The target is the bacterial ATP-dependent Clp protease adapter protein ClpS.

Target sequence: MSEWQQDPQHDFESHVEEDLQEPPMYKVLLHNDDYTTMDFVVEILQRVFNKSHSEAVRIMLNVHHNGIGVCGIYPAEVAETKVAMVHHLARQNGYPLRCSMEEA

Starting binder sequence: SEEEERERARLERYKRQLRRIFMKLAEEMNPEIRRQFLALLRKLLRAESLREFDAVLKEIVRFLIRNGWFEADEAELEELEANQ

This is the structural model for those sequences.
């Protein structure tokens, strides 16, 4: 009786609830600079972040006016991938466009 | 001056880029909304300083929010409500 094995259902339920918790979410941000074109920012927002044209234009204007714009909110690994994609495409085209992520 | 020339070049660069970007957006508008939007775009293209350009650009953003192309953020919603 005292050697009753650990309650597998209790351990399973605890692990299941932890596994089902939503991961921390991150904002991905674009930063304004004087060299990256507005056209390129719109293109990045459409290609990397799947924004419609109007949504991309809105975010690009936020970057222009406010210095930063939120591109989307993603789990850490997806956000890291988005940041890397932006930097790769920007440098490939000769632009210093900076992208960052921060916890939402 | 050299600074004035750089600022003028930046202004003209912004005008060329936003003209293309906004003309593509205008293709989605009905004729009445498009006419009003293009009037604002012409005002933007006539701006003679970066300060005037930015002021007209904010006017365009407000227009696009009112007509459903853009969502307003909290500051913009408060500004719109205050100017009713």
């Amino acid at each position: 009786m005292s050697e009753w094995q650990q309650d597998p259902q209790h351990d399973f339920e605890s692990h299941v609830e932890e596994d089902l918790q939503e991961p921390p979410m991150y904002k991905v941000l674009l930063h304004n600079d004087d060299y990256t074109t507005m056209d390129f920012v719109v293109e990045i927002l459409q290609r990397v972040f799947n924004k419609s044209h109007s949504e991309a234009v809105r975010i690009m204007l936020n970057v222009h006016h406010n210095g930063i714009g939120v591109c989307g909110i993603y789990p850490a690994e997806v956000a890291e991938t988005k940041v890397a994609m932006v930097h790769h495409l920007a440098r490939q085209n000769g632009y210093p466009l900076r992208c960052s992520m921060e916890e939402a | 001056s050299e600074e004035e020339e750089r600022e003028r070049a930046r202004l003209e660069r912004y005008k060329r880029q936003l003209r293309r970007i906004f003309m593509k957006l205008a293709e989605e508008m009905n004729p009445e909304i498009r006419r009003q939007f293009l009037a604002l775009l012409r005002k933007l293209l006539r701006a003679e300083s970066l300060r005037e350009f930015d002021a007209v650009l904010k006017e365009i953003v407000r227009f696009l929010i009112r007509n459903g192309w853009f969502e307003a953020d909290e500051a913009e919603l408060e500004e719109l409500e205050a100017n009713q």

All structures and effects on binding described here are computed predictions, not laboratory measurements.

Trial 1. What does Leu18Val + Leu25Val + Ala72Phe + Asp73Asn do to the binder?

Prediction: It ranks far worse than the parent sequence. In the binder's first helix, Val18 still meets target Met38, but Val25 only grazes target His53 and Val57, whereas leucine rested against His53 and Ser54. Loop positions 72 and 73 lose their faint contact with target Arg58. Shorter helix side chains may loosen the fit, though no single change can be blamed.

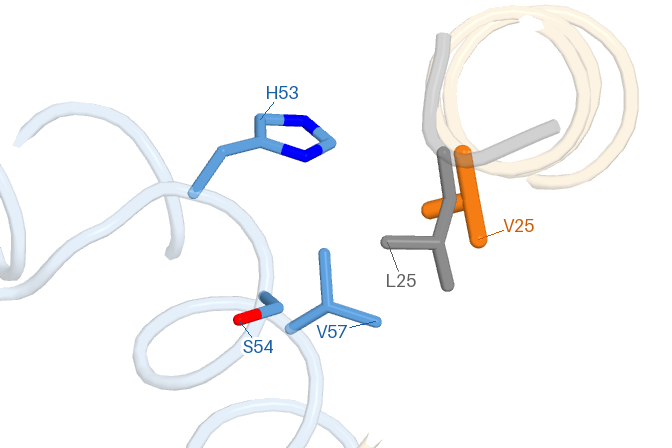
Leu25Val near target His53, Ser54 and Val57, with the old side chain gray, the new one orange and target residues blue. Each close-up shows one of several predicted models, with close polar atoms joined by dashes; only those that persist from model to model count as bonds in the text.

Trial 2. How does the binder fare with Phe70Asp?

Prediction: The variant ranks far worse. The binder's loop residue Phe70 lies against target Val57, Arg58 and Leu61. Aspartate forms a salt bridge with Arg58 but sits near the like charge of target Glu55, and the binder shifts position. An ion pair seems a poor substitute for the ring's broad nonpolar contact.

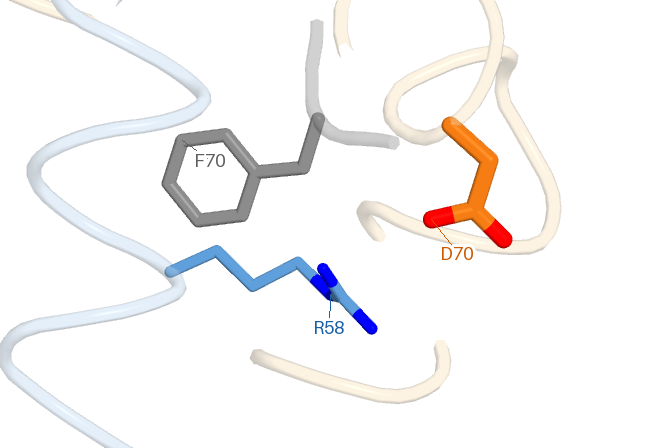
Phe70Asp beside target Arg58, with the old binder laid onto the new pose.

Trial 3. What follows from Arg13Lys + Phe22Trp + Leu57Phe + Ile65Met?

Prediction: This set ranks far worse, and no reliable binding pose emerges. In the parent sequence, binder Phe22 and Leu57 both touch target Leu61, while binder Arg13 and Ile65 are peripheral. Enlarging both neighbors of Leu61 may crowd the interface, but without a dependable structure that is a guess.

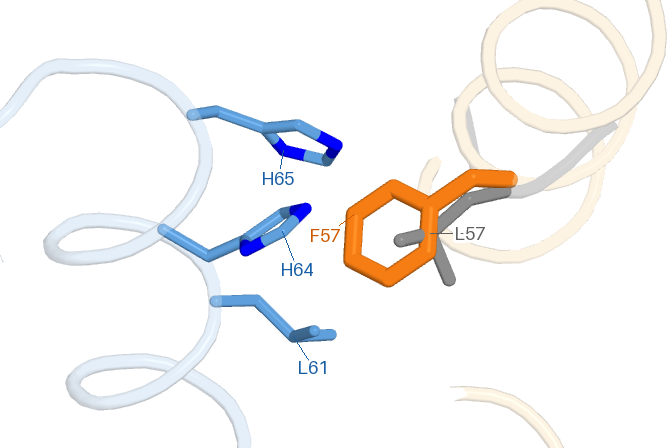
Leu57Phe near target Leu61, His64 and His65, with the variant laid onto the earlier design's pose.

Trial 4. What is the effect of Phe70Met?

Prediction: Methionine ranks far worse than phenylalanine. It keeps contact with target Val57 and Arg58 but no longer reaches Leu61. Being hydrophobic is apparently not enough in this loop, where a flexible chain covers less of the target than a flat ring does.

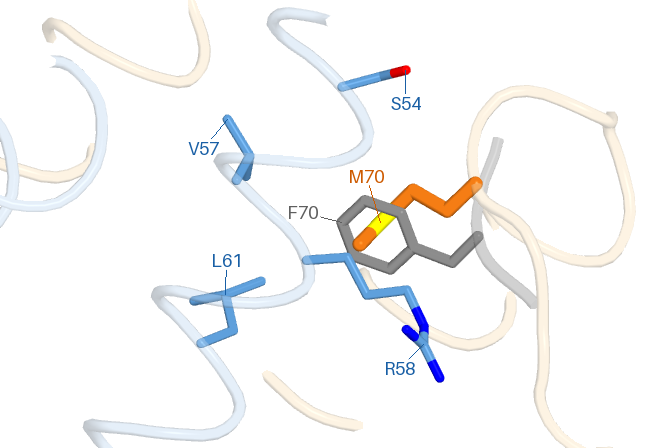
Phe70Met among target Ser54, Val57, Arg58 and Leu61.

Trial 5. How does Phe22Tyr compare with the parent sequence?

Prediction: It ranks far worse. Either ring, projecting from the binder's first helix, touches target Leu61, so the contacts do not explain the drop. Possibly the added hydroxyl lacks room or a hydrogen-bond partner in these nonpolar surroundings.

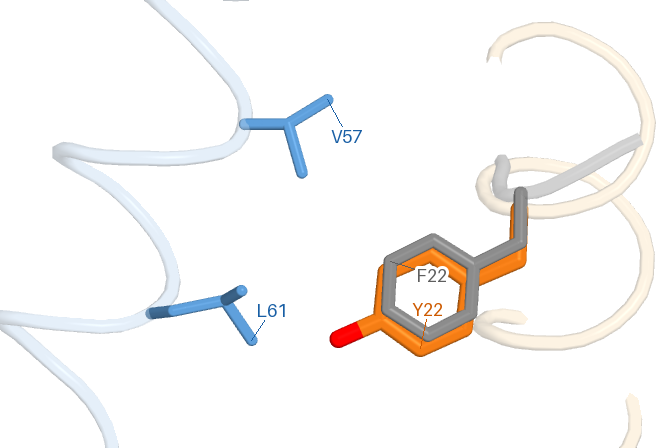
Phe22Tyr beside target Val57 and Leu61.

Trial 6. What happens with Gln17Arg?

Prediction: The binder ranks far worse. Gln17, in its first helix, sits against target Thr37 and Met38 and hydrogen-bonds to the Met38 backbone. Arginine touches Thr37 and Asp39 but gives up Met38 and that bond. The site probably needs the glutamine amide's precise geometry more than a positive charge near Asp39.

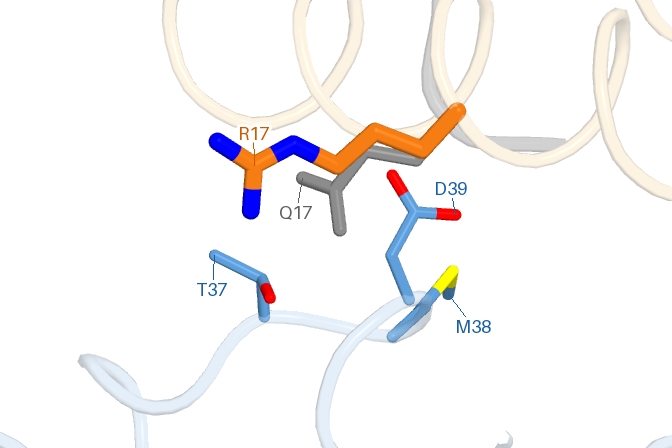
Gln17Arg beside target Thr37, Met38 and Asp39.

Trial 7. Where does Glu76Asp leave the binder?

Prediction: Its rank is about the same, and the parent sequence stays. From the binder's fourth helix, both acids form a salt bridge with target Arg58. The long, flexible arginine can presumably adjust to a shorter partner.

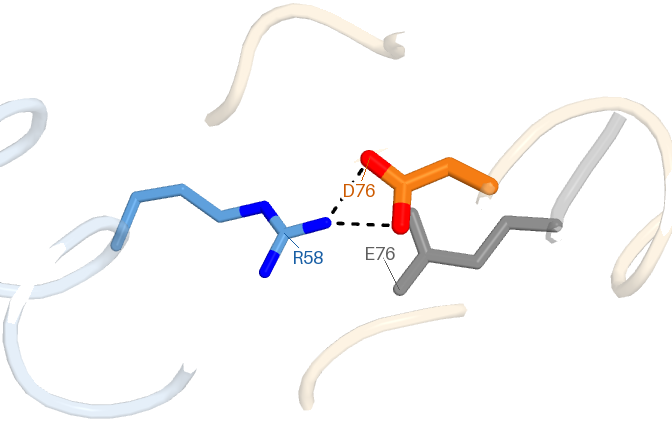
Glu76Asp beside target Arg58.

Trial 8. What comes of Glu2Pro + Ala55Arg + Arg66Glu + Phe70Met?

Prediction: Together they rank far worse. Binder positions 2, 55 and 66 make no lasting contact with the target before or after. Met70 again misses target Leu61. Since that change was very costly alone, it could account for the result and mask any effect of the others.

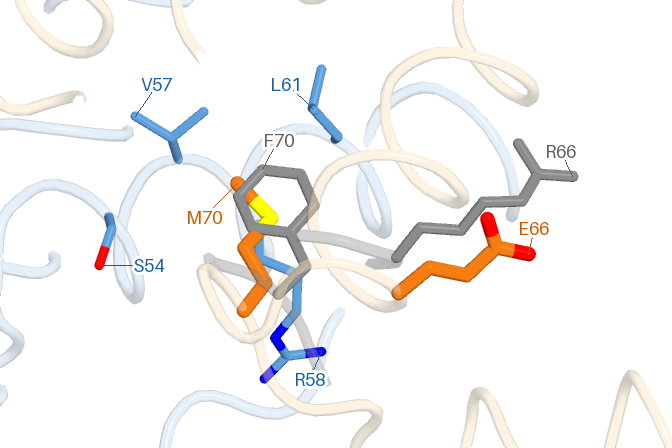
Phe70Met and Arg66Glu, with target Ser54, Val57, Arg58 and Leu61.

Trial 9. How does the binder respond to Arg13Gln + Leu57Glu + Glu71Leu + Glu76Arg?

Prediction: It ranks far worse than the parent sequence. Binder Glu57, in the third helix, gains a hydrogen bond to target His65 but puts a charge against nonpolar target Leu61. Binder Arg76 loses the salt bridge to target Arg58, while Leu71 keeps its backbone hydrogen bond there and Gln13 makes no stable contact. Either the charge at 57 or the reversal at 76 might be responsible.

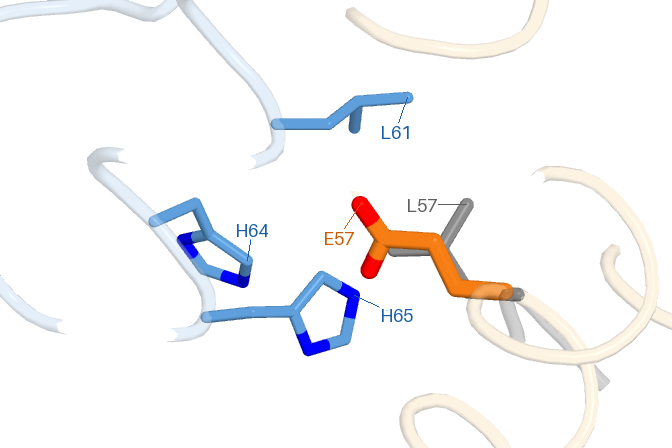
Leu57Glu near target Leu61, His64 and His65.

Trial 10. What does Ile21Tyr do?

Prediction: Tyrosine ranks far worse and leaves the binder without a trustworthy pose. Ile21 projects from the binder's first helix to meet target Met38, Asp39 and Val57. That space probably suits a compact hydrocarbon side chain and cannot take a long ring with a polar tip.

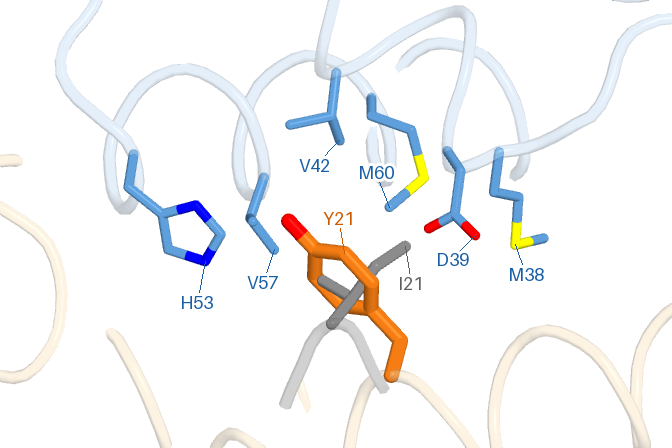
Ile21Tyr among target Met38, Asp39, Val42, His53, Val57 and Met60.

Trial 11. How does Phe22Leu fare?

Prediction: It ranks about level with the parent sequence, which is retained. Leucine loses the contact with target Leu61 and only brushes target Val57. Set beside the tyrosine result, this suggests that binder position 22 tolerates a smaller nonpolar residue more readily than extra length or polarity.

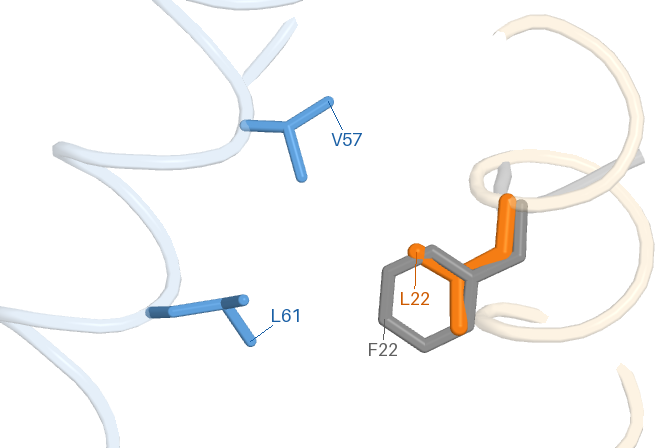
Phe22Leu beside target Val57 and Leu61.

Trial 12. What is the outcome of Phe70Val?

Prediction: Valine ranks far worse. It touches target Ser54 and Arg58 but reaches neither Val57 nor Leu61. Like methionine, it appears unable to span the nonpolar patch that the binder's phenylalanine covers.

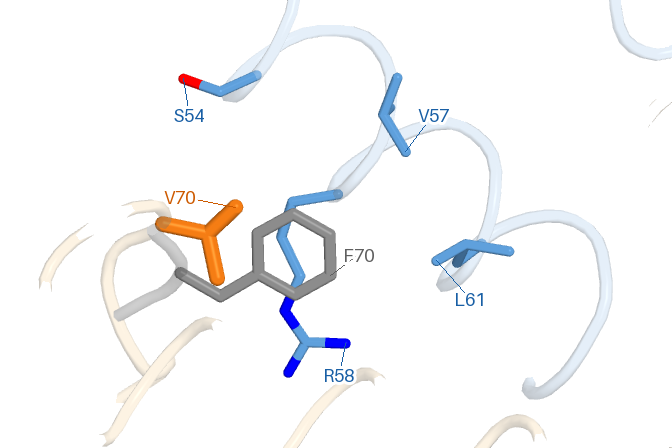
Phe70Val among target Ser54, Val57, Arg58 and Leu61.

Trial 13. What happens with Glu76Thr?

Prediction: The variant ranks better and becomes the parent sequence. Threonine trades the salt bridge for hydrogen bonds to target Arg58 and Asn62. Binder Asp73 now pairs with Arg58, and binder Ala75 makes a backbone hydrogen bond to target Asn66. The short, neutral side chain may let the fourth helix settle more closely, outweighing a lost contact between binder Phe22 and target Leu61 and the approach of binder Glu71 to target Glu55.

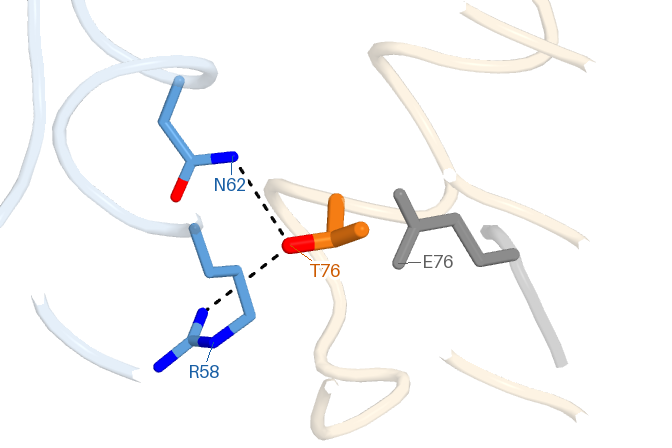
Glu76Thr beside target Arg58 and Asn62, with the old binder laid onto the new pose.

Trial 14. What follows from Asp54Tyr + Trp69Ile + Thr76Leu + Glu79Met?

Prediction: This combination ranks better, and all four changes enter the parent sequence. In the binder's third helix, Asp54 hardly reached target His65, whereas Tyr54 lies against target His64 and His65 and hydrogen-bonds to His64. In the fourth helix, Leu76 and Met79 give up hydrogen bonds but rest against target Arg58 and His65, respectively. Binder Ile69 loses the loop's backbone hydrogen bond to target Ser54. Broader packing may more than repay the lost bonds, though no change can be credited alone.

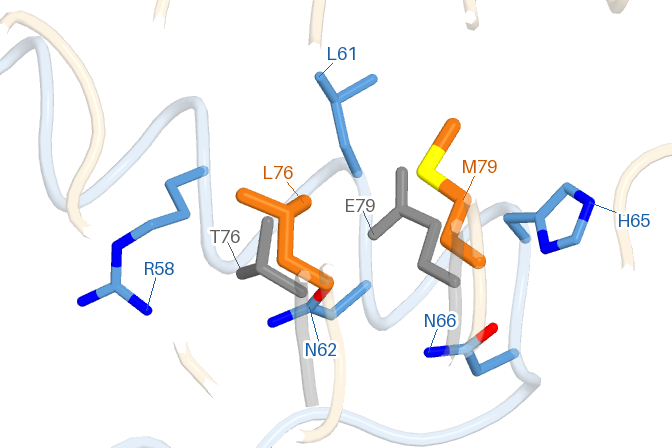
Glu79Met and Thr76Leu near target Arg58, Leu61, Asn62, His65 and Asn66.

Trial 15. How does Met79Trp compare?

Prediction: The ranking is essentially unchanged, so methionine stays. Both side chains lie against target His65. With tryptophan, binder Glu71 gains contact with target Arg58, while binder Phe22, Leu57 and Ala75 lose contacts. There seems to be room for a large ring here, but no net reward.

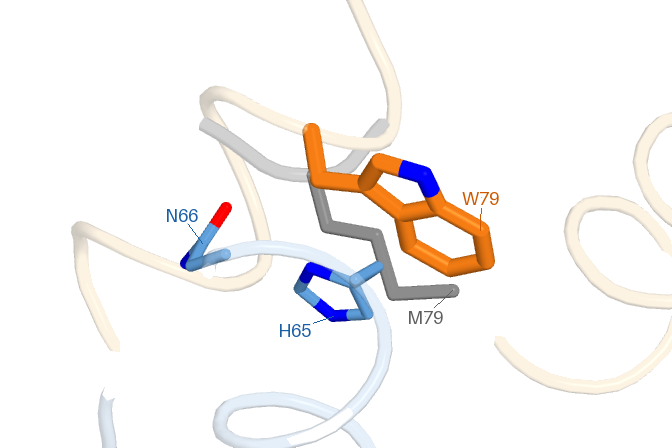
Met79Trp beside target His65 and Asn66.

Trial 16. What is the effect of Leu77Met?

Prediction: It ranks about the same and is not carried forward. Although this position is in the binder's fourth helix, neither side chain makes lasting contact with the target, which probably explains the indifference.

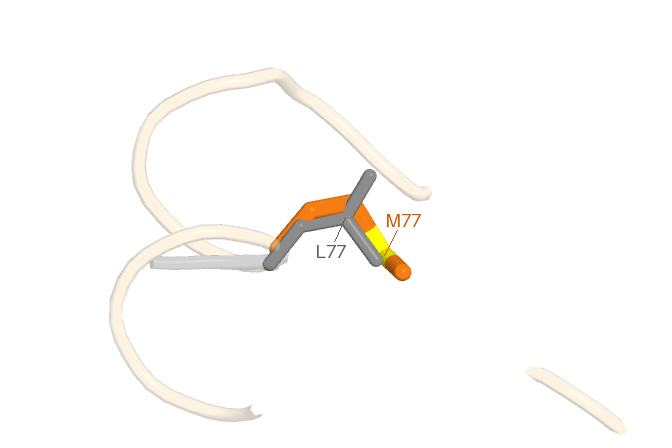
Leu77Met, with no target residue close enough to be drawn.

Trial 17. Where does Leu76Val leave the binder?

Prediction: Valine ranks on a par with leucine, and the parent sequence is kept. Both lean against target Arg58, and binder Phe22 regains contact with target Leu61. With binder Asp73 supplying the salt bridge in the parent sequence, a modest neutral side chain appears sufficient at position 76.

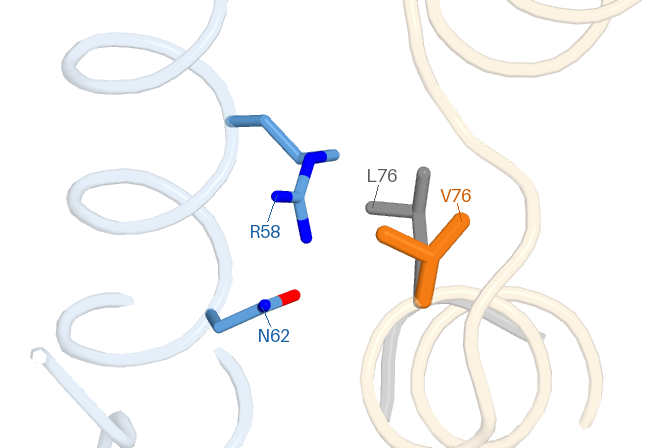
Leu76Val beside target Arg58 and Asn62.

Trial 18. What comes of Tyr54Lys + Leu57Arg + Glu71Arg + Ala82Val?

Prediction: The set ranks worse than the parent sequence. Binder Lys54 loses the tyrosine's hold on target His64 and His65, and binder Arg57 exchanges contact with target Leu61 for a hydrogen bond to His65. Binder Arg71 brings a like charge near target Arg58, while Val82 loses a faint touch on His65. Lost packing and repulsion are both plausible causes, and this trial cannot separate them.

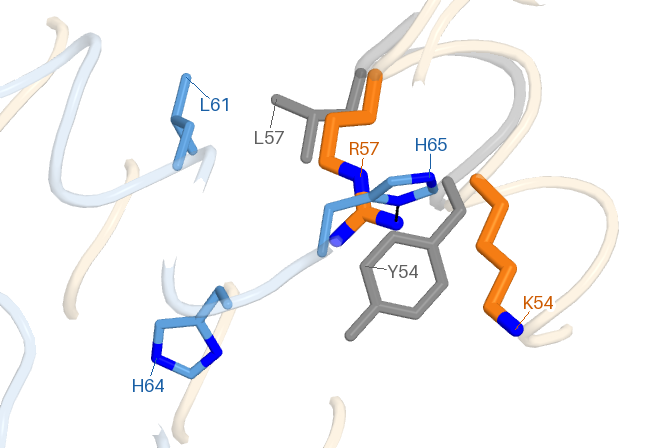
Leu57Arg and Tyr54Lys near target Leu61, His64 and His65.

Trial 19. What does Phe70Gly do?

Prediction: Glycine ranks worse, and the parent sequence stands. Without a side chain, this loop position only skims target Ser54, Glu55 and Arg58, and binder Ala75 loses its contacts with target Asn62 and Asn66. The ring may therefore also help seat the fourth helix. The drop is smaller than for earlier replacements of Phe70, but those were made in a different parent sequence.

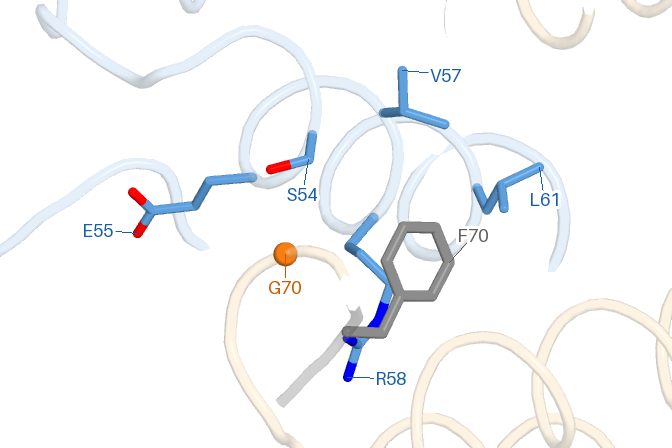
Phe70Gly among target Ser54, Glu55, Val57, Arg58 and Leu61.

The best design overall comes from trial 14 and differs from the start by Asp54Tyr + Trp69Ile + Glu76Leu + Glu79Met. It ranks far better than the starting binder, and its interface is predicted with confidence.

Final binder sequence: SEEEERERARLERYKRQLRRIFMKLAEEMNPEIRRQFLALLRKLLRAESLREFYAVLKEIVRFLIRNGIFEADEALLEMLEANQ

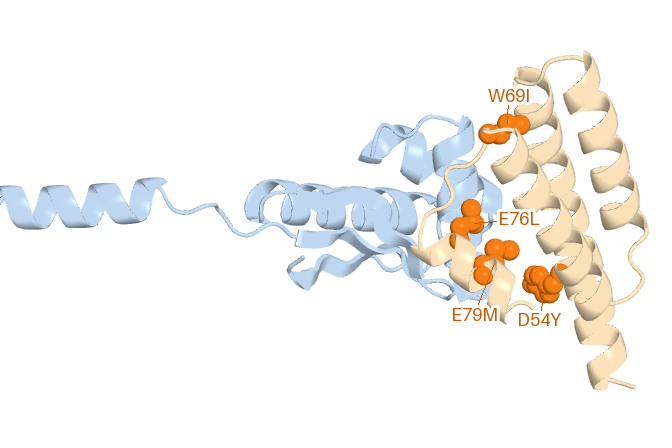
The whole final complex, with the target pale blue, the binder pale orange and side chains that differ from the start as orange spheres.

For this target, the predictions favor a binder whose first helix fits closely around target Met38 and Val57. That means glutamine at binder position 17 to bond with the Met38 backbone, a compact hydrophobic residue such as isoleucine at 21, and phenylalanine or leucine at 22. Binder Tyr14, Leu18, Arg20, Lys24 and Leu25 complete this face, with Arg20 pairing with target Asp39, though none was tested alone. In the loop, the predictions favor phenylalanine at 70, spanning target Val57, Arg58 and Leu61, over every replacement tried.

Near target Arg58, they favor a neutral residue at binder position 76, with binder Asp73 providing the counter-charge. Methionine or tryptophan at binder position 79 suits target His65. Binder Tyr54 against the target histidines and binder Leu57 against target Leu61 also belong to the favored design, although their support comes from combined changes.

The predictions argue against arginine at binder position 17, tyrosine at 21 or 22, and any of the tested substitutes for the ring at 70. Less certainly, they disfavor a charge at 57 and positive residues facing target Arg58. A new salt bridge or hydrogen bond is not expected to help if it costs the binder its close nonpolar fit at the center of the site.